# Nanobody variants against a GFA family protein

The target is a GFA family protein from Pseudomonadota.

Target sequence: MLLKGSCHCRAVRFSVRSHTPVPYLHCYCSICRKTAGGSGSAINILGEAASLKITGKAHVAVYRPRRGLRHFCRKCGSALWISDARWAEWVYPFASALDTPLPVPRERQHILLDSKAPWVRVPSGGGEKRFRGYPREAIIDWHRKRKLLAP

Starting nanobody, numbered sequentially along its chain: QVQLVESGGGLVQAGGSLRLSCAASRRLPDSYAMAWFRQAPGKEREFVAKIALFLGITTYGDSVKGRFTISRDKGKNTVYLQMDSLKPEDTAVYYCAAIRPGYFFGYGDEPNYWGQGTQVTVSS

Backbone model:
């Protein structure tokens, strides 16, 4: 599935191929919480690094809080994607930066809750799973098991 | 438990070629990656090559890029390392490894399973 994204000011536009487009995985880590500027979590989509095409690359800035690189628009501040040299075959667009409609998840996972801000309410009930740290199930396996892999 | 068994090591002259094989005792889910590492005497273990089983995406260490090729038998639990234009500095014990998928980057930081290793010696 070809995904197209942009920053808010559209100085940066990009496309990336993903076979795992469902935005089910909410990360509450302090880096995601602080760099995304939203309601306490962020969602990343697993994409093929070799398929990433960027327009306006001169406007992409990078922040390295740990081993990963967080790419954002230097003009408007929009979070765009994460890259990591340890996983050079992949790239991780923020779901919030994608203009292509994503499949609506029937179930969600909430991870790294030990780092959640205390005012953030995590949904409960059927279809909501909570993890203090990382789940054992990989994004690819989550999609495969549910027959949600995209060509 | 997955067991990994390497084969194909040996003695070869500089400029020569070898092909290493790694057989897993059972089929790994394609969310795994398989990799080759090497360790020369007195040196730290070094990343050589990795293949992500989902799409067959390959990555290589800088010292072997362009000379080594990792591949797999899609229908079997075997990965290969074709080593061409061998140099004496390629002399090492070569280890096969399997890397369990991580939470959303695809893989963990450290391999979960290691083979016992196979010696490759490149004479000048």
């Amino acid at each position: 599935m070809l995904l197209k994204g942009s920053c808010h000011c559209r100085a940066v536009r990009f496309s990336v191929r993903s076979h795992t487009p469902v935005p089910y995985l909410h990360c509450y880590c302090s880096i995601c919480r602080k760099t995304a500027g939203g309601s306490g979590s962020a969602i990343n989509i697993l994409g093929e690094a070799a398929s990433l095409k960027i327009t306006g690359k001169a406007h992409v800035a990078v922040y390295r809080p740990r081993r990963g690189l967080r790419h954002f628009c230097r003009k408007c501040g929009s979070a765009l994607w994460i890259s990591d040299a340890r996983w050079a075959e992949w790239v991780y667009p923020f779901a919030s930066a994608l203009d292509t409609p994503l499949p609506v998840p029937r179930e969600r996972q909430h991870i790294l809750l030990d780092s959640k801000a205390p005012w953030v309410r995590v949904p409960s009930g059927g279809g909501e799973k909570r993890f203090r740290g990382y789940p054992r199930e990989a994004i690819i396996d989550w999609h495969r098991k549910r027959k949600l892999l995209a060509p | 438990q997955v067991q990994l068994v390497e084969s194909g090591g040996g003695l070869v002259q500089a400029g020569g070629s070898l092909r290493l094989s790694c057989a897993a005792s059972r089929r790994l889910p394609d969310s795994y990656a398989m990799a080759w590492f090497r360790q020369a005497p007195g040196k730290e273990r070094e990343f050589v090559a990795k293949i992500a089983l989902f799409l067959g995406i390959t990555t290589y260490g800088d010292s072997v890029k362009g000379r080594f090729t990792i591949s797999r038998d899609k229908g079997k639990n075997t990965v290969y390392l074709q080593m061409d234009s061998l140099k004496p500095e390629d002399t090492a014990v070569y280890y096969c490894a399997a890397i369990r998928p991580g939470y959303f980057f695809g893989y963990g930081d450290e391999p979960n399973y290691w083979g016992q290793g196979t010696q490759v010696t490149v004479s000048s």

Every structure and effect described here is computed rather than measured.

## Ile57 to Arg and Tyr103 to Asn

In the starting design, the initial baseline, Ile57 in CDR2 rests on target Glu89 and Trp90, and Tyr103 in CDR3 on target Tyr134. Would replacing them with Arg and Asn leave predicted binding unaffected?

No, predicted binding drops, and the baseline stays. Arg57 keeps only Glu89, and Asn103 finds no stable partner. Binder Lys50 loses its hydrogen bond to the backbone of target Arg86, and binder Pro101 leaves target Ala138. Lost packing may be responsible, but neither replacement can be singled out.

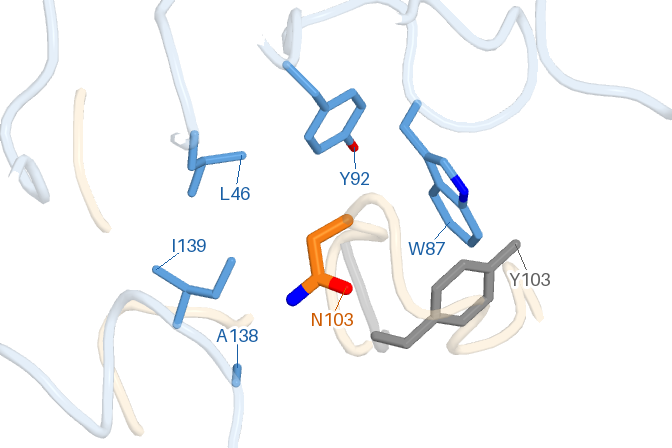
Tyr103 to Asn near target Trp87, Tyr92 and Ile139, with the old binder overlaid on the new pose (old side chain gray, new orange, target blue). Throughout, dashed lines are the polar contacts of just the one model drawn; some don't hold up in repeat predictions, and the text doesn't count them.

## Gly102 to Leu

Gly102 in CDR3 just grazes target Ala138. Is the Leu variant predicted to bind better or worse than the baseline?

Neither: it is about the same and is not kept. Leu102 lies against target Trp87, while binder Lys50 loses its backbone partner, target Arg86. The gain and loss may cancel.

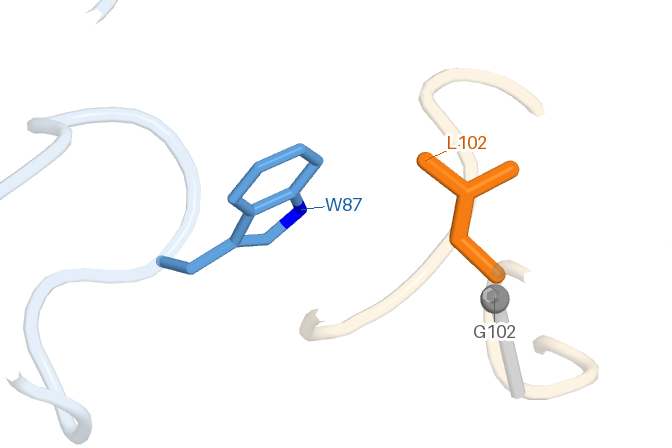
Gly102 to Leu, with target Trp87.

## Asp30 to Gly

Asp30 in CDR1 forms a salt bridge with target Arg144. Is modelled binding preserved with Gly here?

No, it is reduced, and Asp30 stays. The variant cannot be placed reliably on the target. Glycine removes the negative charge and loosens the backbone, either of which could unsettle CDR1.

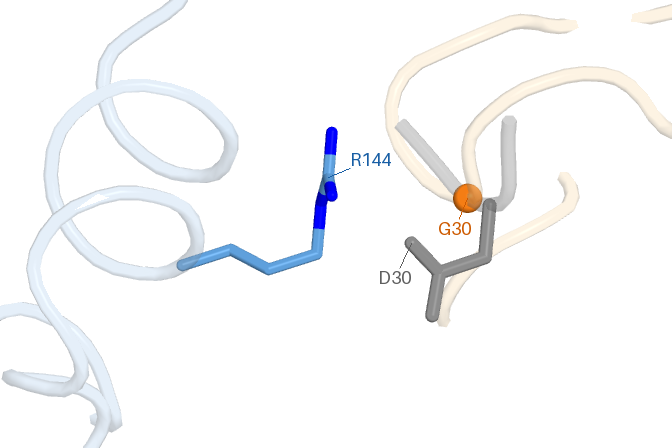
Asp30 to Gly, with target Arg144.

## Pro101 to Phe

Pro101 in CDR3 sits against target Ala138. Is the nanobody predicted to bind better with Phe?

Yes, and this variant becomes the baseline. Phe101 meets target Trp87 and Trp90, whose broad rings probably suit an aromatic partner. Its neighbors gain too: Ile99 reaches target Trp87, Phe104 reaches target Ile82, and Arg100 hydrogen-bonds to the backbone of target Arg136.

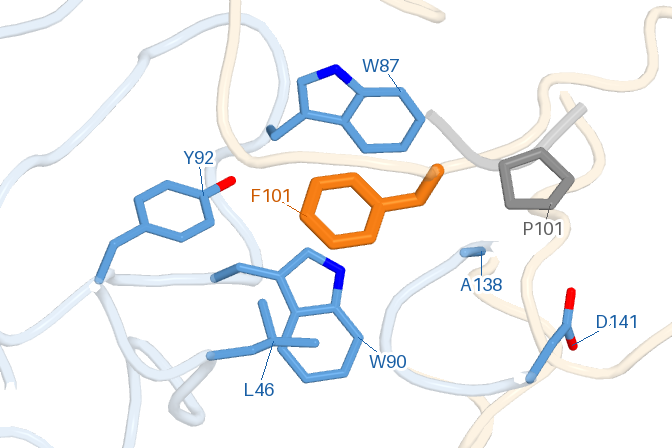
Pro101 to Phe, with target Leu46, Trp87, Trp90, Tyr92 and Ala138.

## Arg100 to Gln

Arg100 in CDR3 donates that hydrogen bond to the backbone of target Arg136. Does Gln damage the modelled interface?

No, it likely benefits binding, and Gln100 joins Phe101 in the baseline. Gln100 only brushes target Trp87, Ala138 and Asp141, while binder Tyr103 gains target Ile111. A shorter, neutral side chain may let the loop settle better, though its own contacts do not explain the gain.

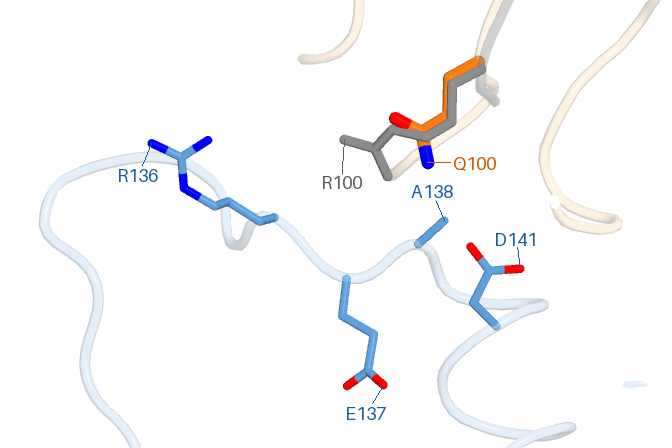
Arg100 to Gln, with target Arg136, Glu137, Ala138 and Asp141.

## Gly106 to Ala

Gly106 in CDR3 makes only glancing contact with target Tyr134. Does Ala reduce predicted affinity?

No, it leaves it about as is, and the baseline keeps Gly106. Ala106 rests on the tyrosine, but one methyl group apparently adds too little to matter.

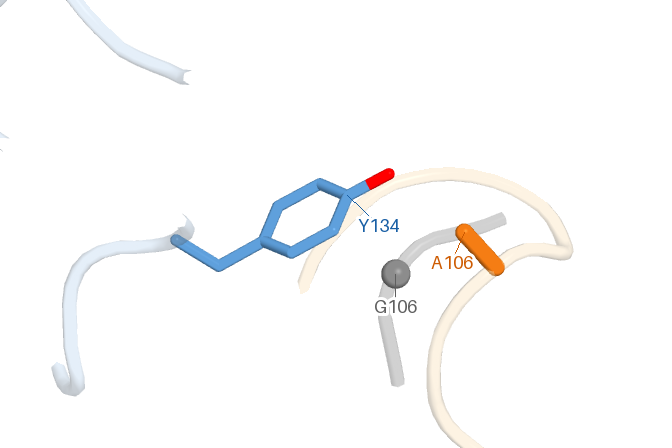
Gly106 to Ala, with target Tyr134.

## Asp30 to Glu and Ser31 to Met

In CDR1, Asp30 lies against target Arg144 and pairs with its charge, while Ser31 hydrogen-bonds to target Asp141 through both backbone and side chain. Would Glu30 and Met31 leave predicted binding unaffected?

No, it falls sharply, and both are discarded. Glu30 retains the salt bridge without the packing, and Met31 touches Asp141 without hydrogen bonds. CDR3 shifts as well: Ile99 and Phe101 leave target Trp87, and Phe101 trades target Tyr92 for Ile140, while binder Phe105 picks up Trp87 and a hydrogen bond to Tyr92. This target helix may need short polar partners, although the two replacements are not separated.

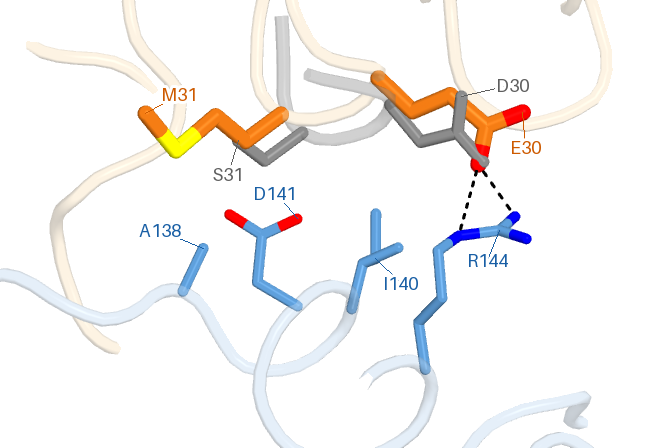
Asp30 to Glu and Ser31 to Met, with target Ala138, Ile140, Asp141 and Arg144.

## Gln100 to Met

Gln100 in CDR3 lightly touches target Trp87, Ala138 and Asp141. Is the Met variant expected to bind better or worse?

Worse, so Gln100 remains. Met100 is just as loosely engaged, skimming target Trp87, Arg136 and Ala138. The contacts offer little explanation, but with both Arg and Met behind Gln, this position may prefer a neutral polar group.

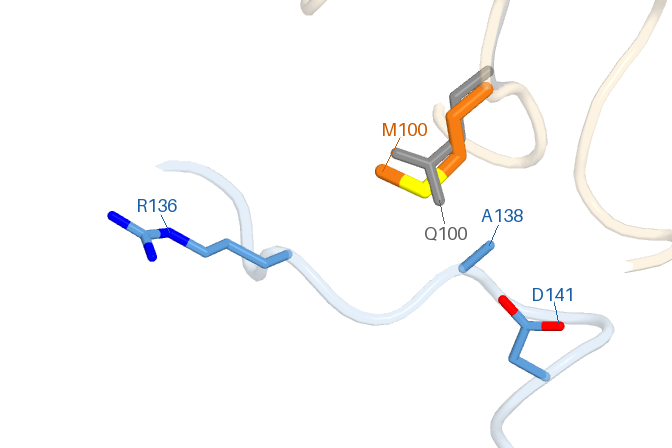
Gln100 to Met, with target Arg136, Ala138 and Asp141.

## Phe104 to Pro

In the baseline, Phe104 in CDR3 contacts target Asn44 and Tyr92. Is predicted binding preserved with Pro?

Yes, essentially, though Pro104 is not carried forward. It keeps Tyr92 and gives up Asn44, suggesting that a small nonpolar ring is enough here.

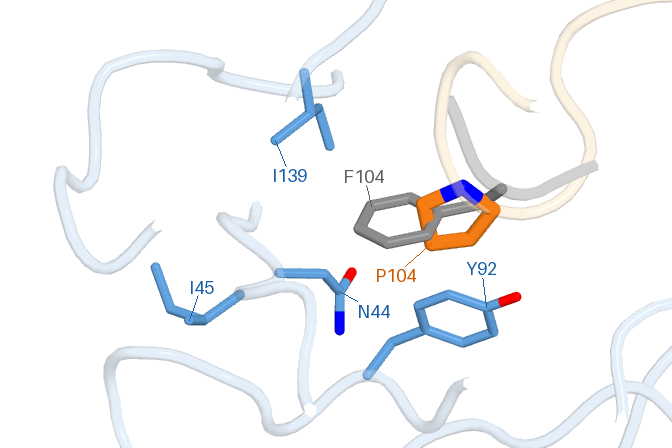
Phe104 to Pro, with target Asn44, Ile45, Tyr92 and Ile139.

## Ile57 to Arg and Phe105 to Ser

Ile57 in CDR2 rests on target Glu89 and Trp90, and Phe105 in CDR3 on target Ile82. Is the nanobody predicted to bind better with Arg57 and Ser105?

No, worse, and the baseline stands. Arg57 swaps its packing for a salt bridge to target Glu48, and Ser105 merely skirts target Tyr134 through Ala138. Binder Tyr103 trades target Leu25 for Tyr92, and two hydrogen bonds disappear: binder Lys50 to target Arg86, and binder Gly102 to target Ile139. Both Arg57 variants lose Trp90 and fare worse, which hints at a preference for Ile, but each carries a second replacement.

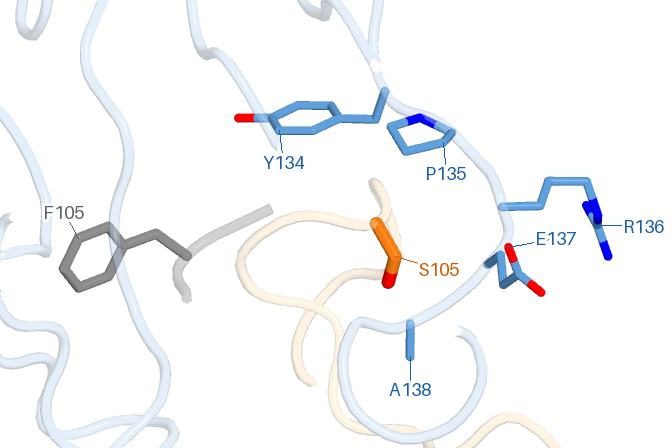
Phe105 to Ser beside target Tyr134 through Ala138, with the old binder overlaid on the new pose.

## Phe54 to Asn

Phe54 in CDR2 nestles among target His19, Trp90, Ile140 and Leu149. Does Asn damage the modelled interface?

Yes, binding likely suffers greatly, and Phe54 is retained. No trustworthy binding arrangement emerges. A small polar amide probably cannot fill this largely hydrophobic pocket as a phenyl ring does.

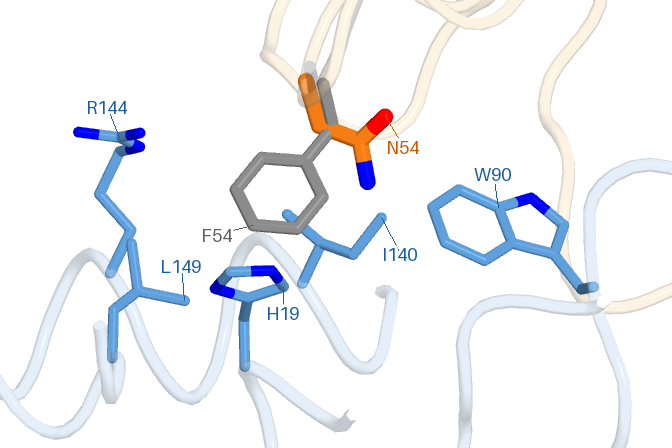
Phe54 to Asn near target His19, Trp90, Ile140 and Leu149, with the variant overlaid on the earlier design's pose.

## Asp109 to Glu

Asp109 in CDR3 forms a salt bridge with target Arg86. Does Glu reduce predicted affinity?

No, it stays about level, and Asp109 is kept. The longer Glu109 lies against both target Arg67 and Arg86 and pairs with each. These flexible arginines seem to accommodate either acid, with no evident reward for the extra bridge.

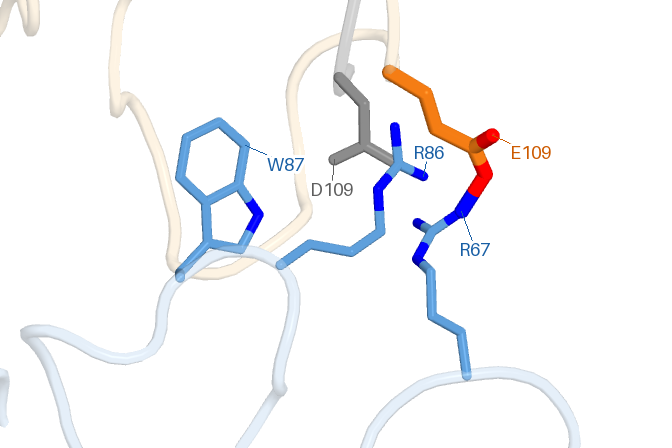
Asp109 to Glu, with target Arg67, Arg86 and Trp87.

## Phe54 to Leu and Gln100 to Asn

Phe54 in CDR2 fills the pocket of target His19, Trp90, Ile140 and Leu149, while Gln100 in CDR3 brushes target Trp87, Ala138 and Asp141. Would Leu54 and Asn100 leave predicted binding unaffected?

No, it drops steeply, and neither is adopted. The variant's placement is too uncertain to assign contacts. Given the result with Asn54, losing the ring is a plausible cause, but Asn100 may contribute.

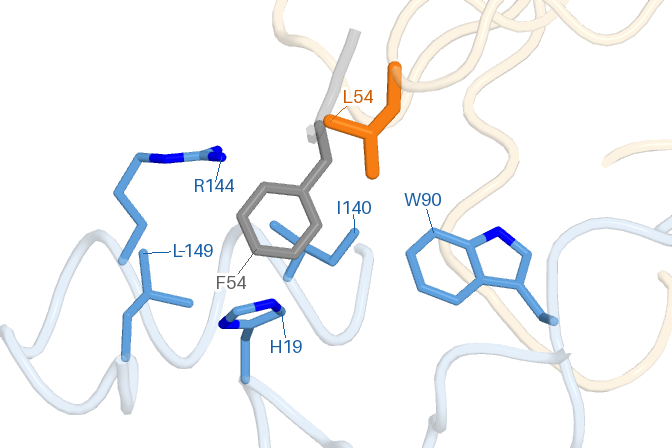
Phe54 to Leu, with target His19, Trp90, Ile140 and Leu149.

## Tyr107 to Leu

Tyr107 in CDR3 leans on target Tyr134 in the baseline. Is the Leu variant predicted to bind better or worse?

Neither, so the baseline is unchanged. Leu107 holds the same contact, and its backbone adds a hydrogen bond to target Arg67. Nonpolar bulk appears sufficient here, aromatic or not.

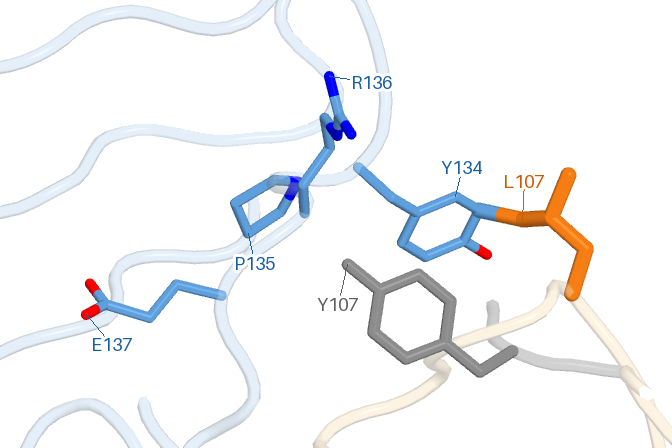
Tyr107 to Leu, with target Tyr134, Pro135, Arg136 and Glu137.

## Leu55 to Arg and Tyr103 to Gly

Leu55 in CDR2 touches target His19 and Glu48, and Tyr103 in CDR3 lies among target Leu25, Ile111, Tyr134 and Ile139. Is modelled binding preserved with Arg55 and Gly103?

It is preserved and improved, and both enter the baseline. Arg55 still rests on His19, now hydrogen-bonds to it, and forms a salt bridge with Glu48, which binder Ile57 also reaches. Gly103 only grazes target Tyr92 and Ile139. Arginine plausibly suits its polar neighbors better than leucine, and glycine may free CDR3 to adjust, but the credit cannot be divided.

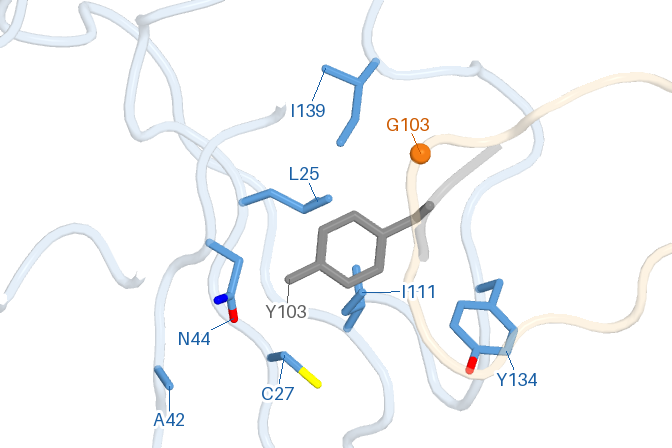
Tyr103 to Gly, with target Leu25, Ile111, Tyr134 and Ile139.

## Phe54 to Leu and Arg55 to Phe

In CDR2, Phe54 now contacts target His19, Ile140 and Leu149, while Arg55 engages target His19 and Glu48. Is the nanobody predicted to bind better with Leu54 and Phe55?

No, far worse, and the baseline holds. Leu54 reaches only Ile140, and Phe55 rests on His19 with neither hydrogen bond nor salt bridge. New hydrogen bonds from binder Thr59 to target Glu89 and from the binder's Phe105 backbone to target Tyr134 do not compensate. An underfilled pocket and a lost charge pair could both contribute.

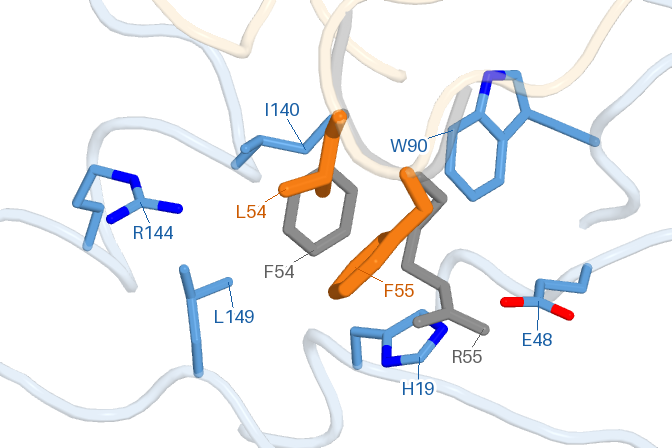
Phe54 to Leu and Arg55 to Phe, with target His19, Glu48, Trp90, Ile140 and Leu149.

## The resulting design

The best design carries Leu55 to Arg, Arg100 to Gln, Pro101 to Phe and Tyr103 to Gly. It is predicted to bind far better than the start, with a confidently modelled interface.

Final sequence: QVQLVESGGGLVQAGGSLRLSCAASRRLPDSYAMAWFRQAPGKEREFVAKIALFRGITTYGDSVKGRFTISRDKGKNTVYLQMDSLKPEDTAVYYCAAIQFGGFFGYGDEPNYWGQGTQVTVSS

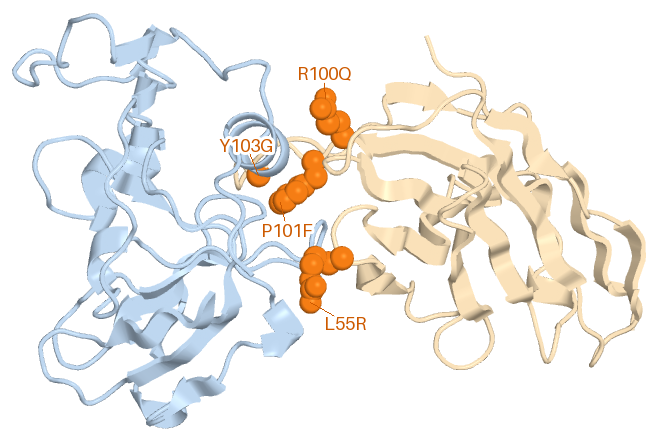
The whole final complex, with the target pale blue, the binder pale orange and side chains that differ from the start as orange spheres.

## What this target wants from a binder

The predictions favor two aromatic anchors. Binder Phe54 sits against target His19, Ile140 and Leu149, and every variant lacking it fares far worse. Binder Phe101 sits among target Leu46, Trp87, Trp90 and Tyr92, and improves on proline by itself.

Around these, they favor matched polar partners: binder Asp30 for target Arg144, Ser31 for target Asp141, Arg55 for target His19 and Glu48, and either acid at 109 for target Arg86. Binder position 100 does better with Gln than with Arg or Met, and Ile57 supplies nonpolar contact with target Trp90. Support for Ser31, Arg55, Ile57 and Gly103 comes only from paired replacements.

Binder positions 102, 104, 106 and 107 tolerate the nonpolar alternatives tried, without gain. The predictions argue against shrinking Phe54, putting glycine at 30, lengthening 30 and 31 together, or pairing Arg57 with small polar replacements in CDR3.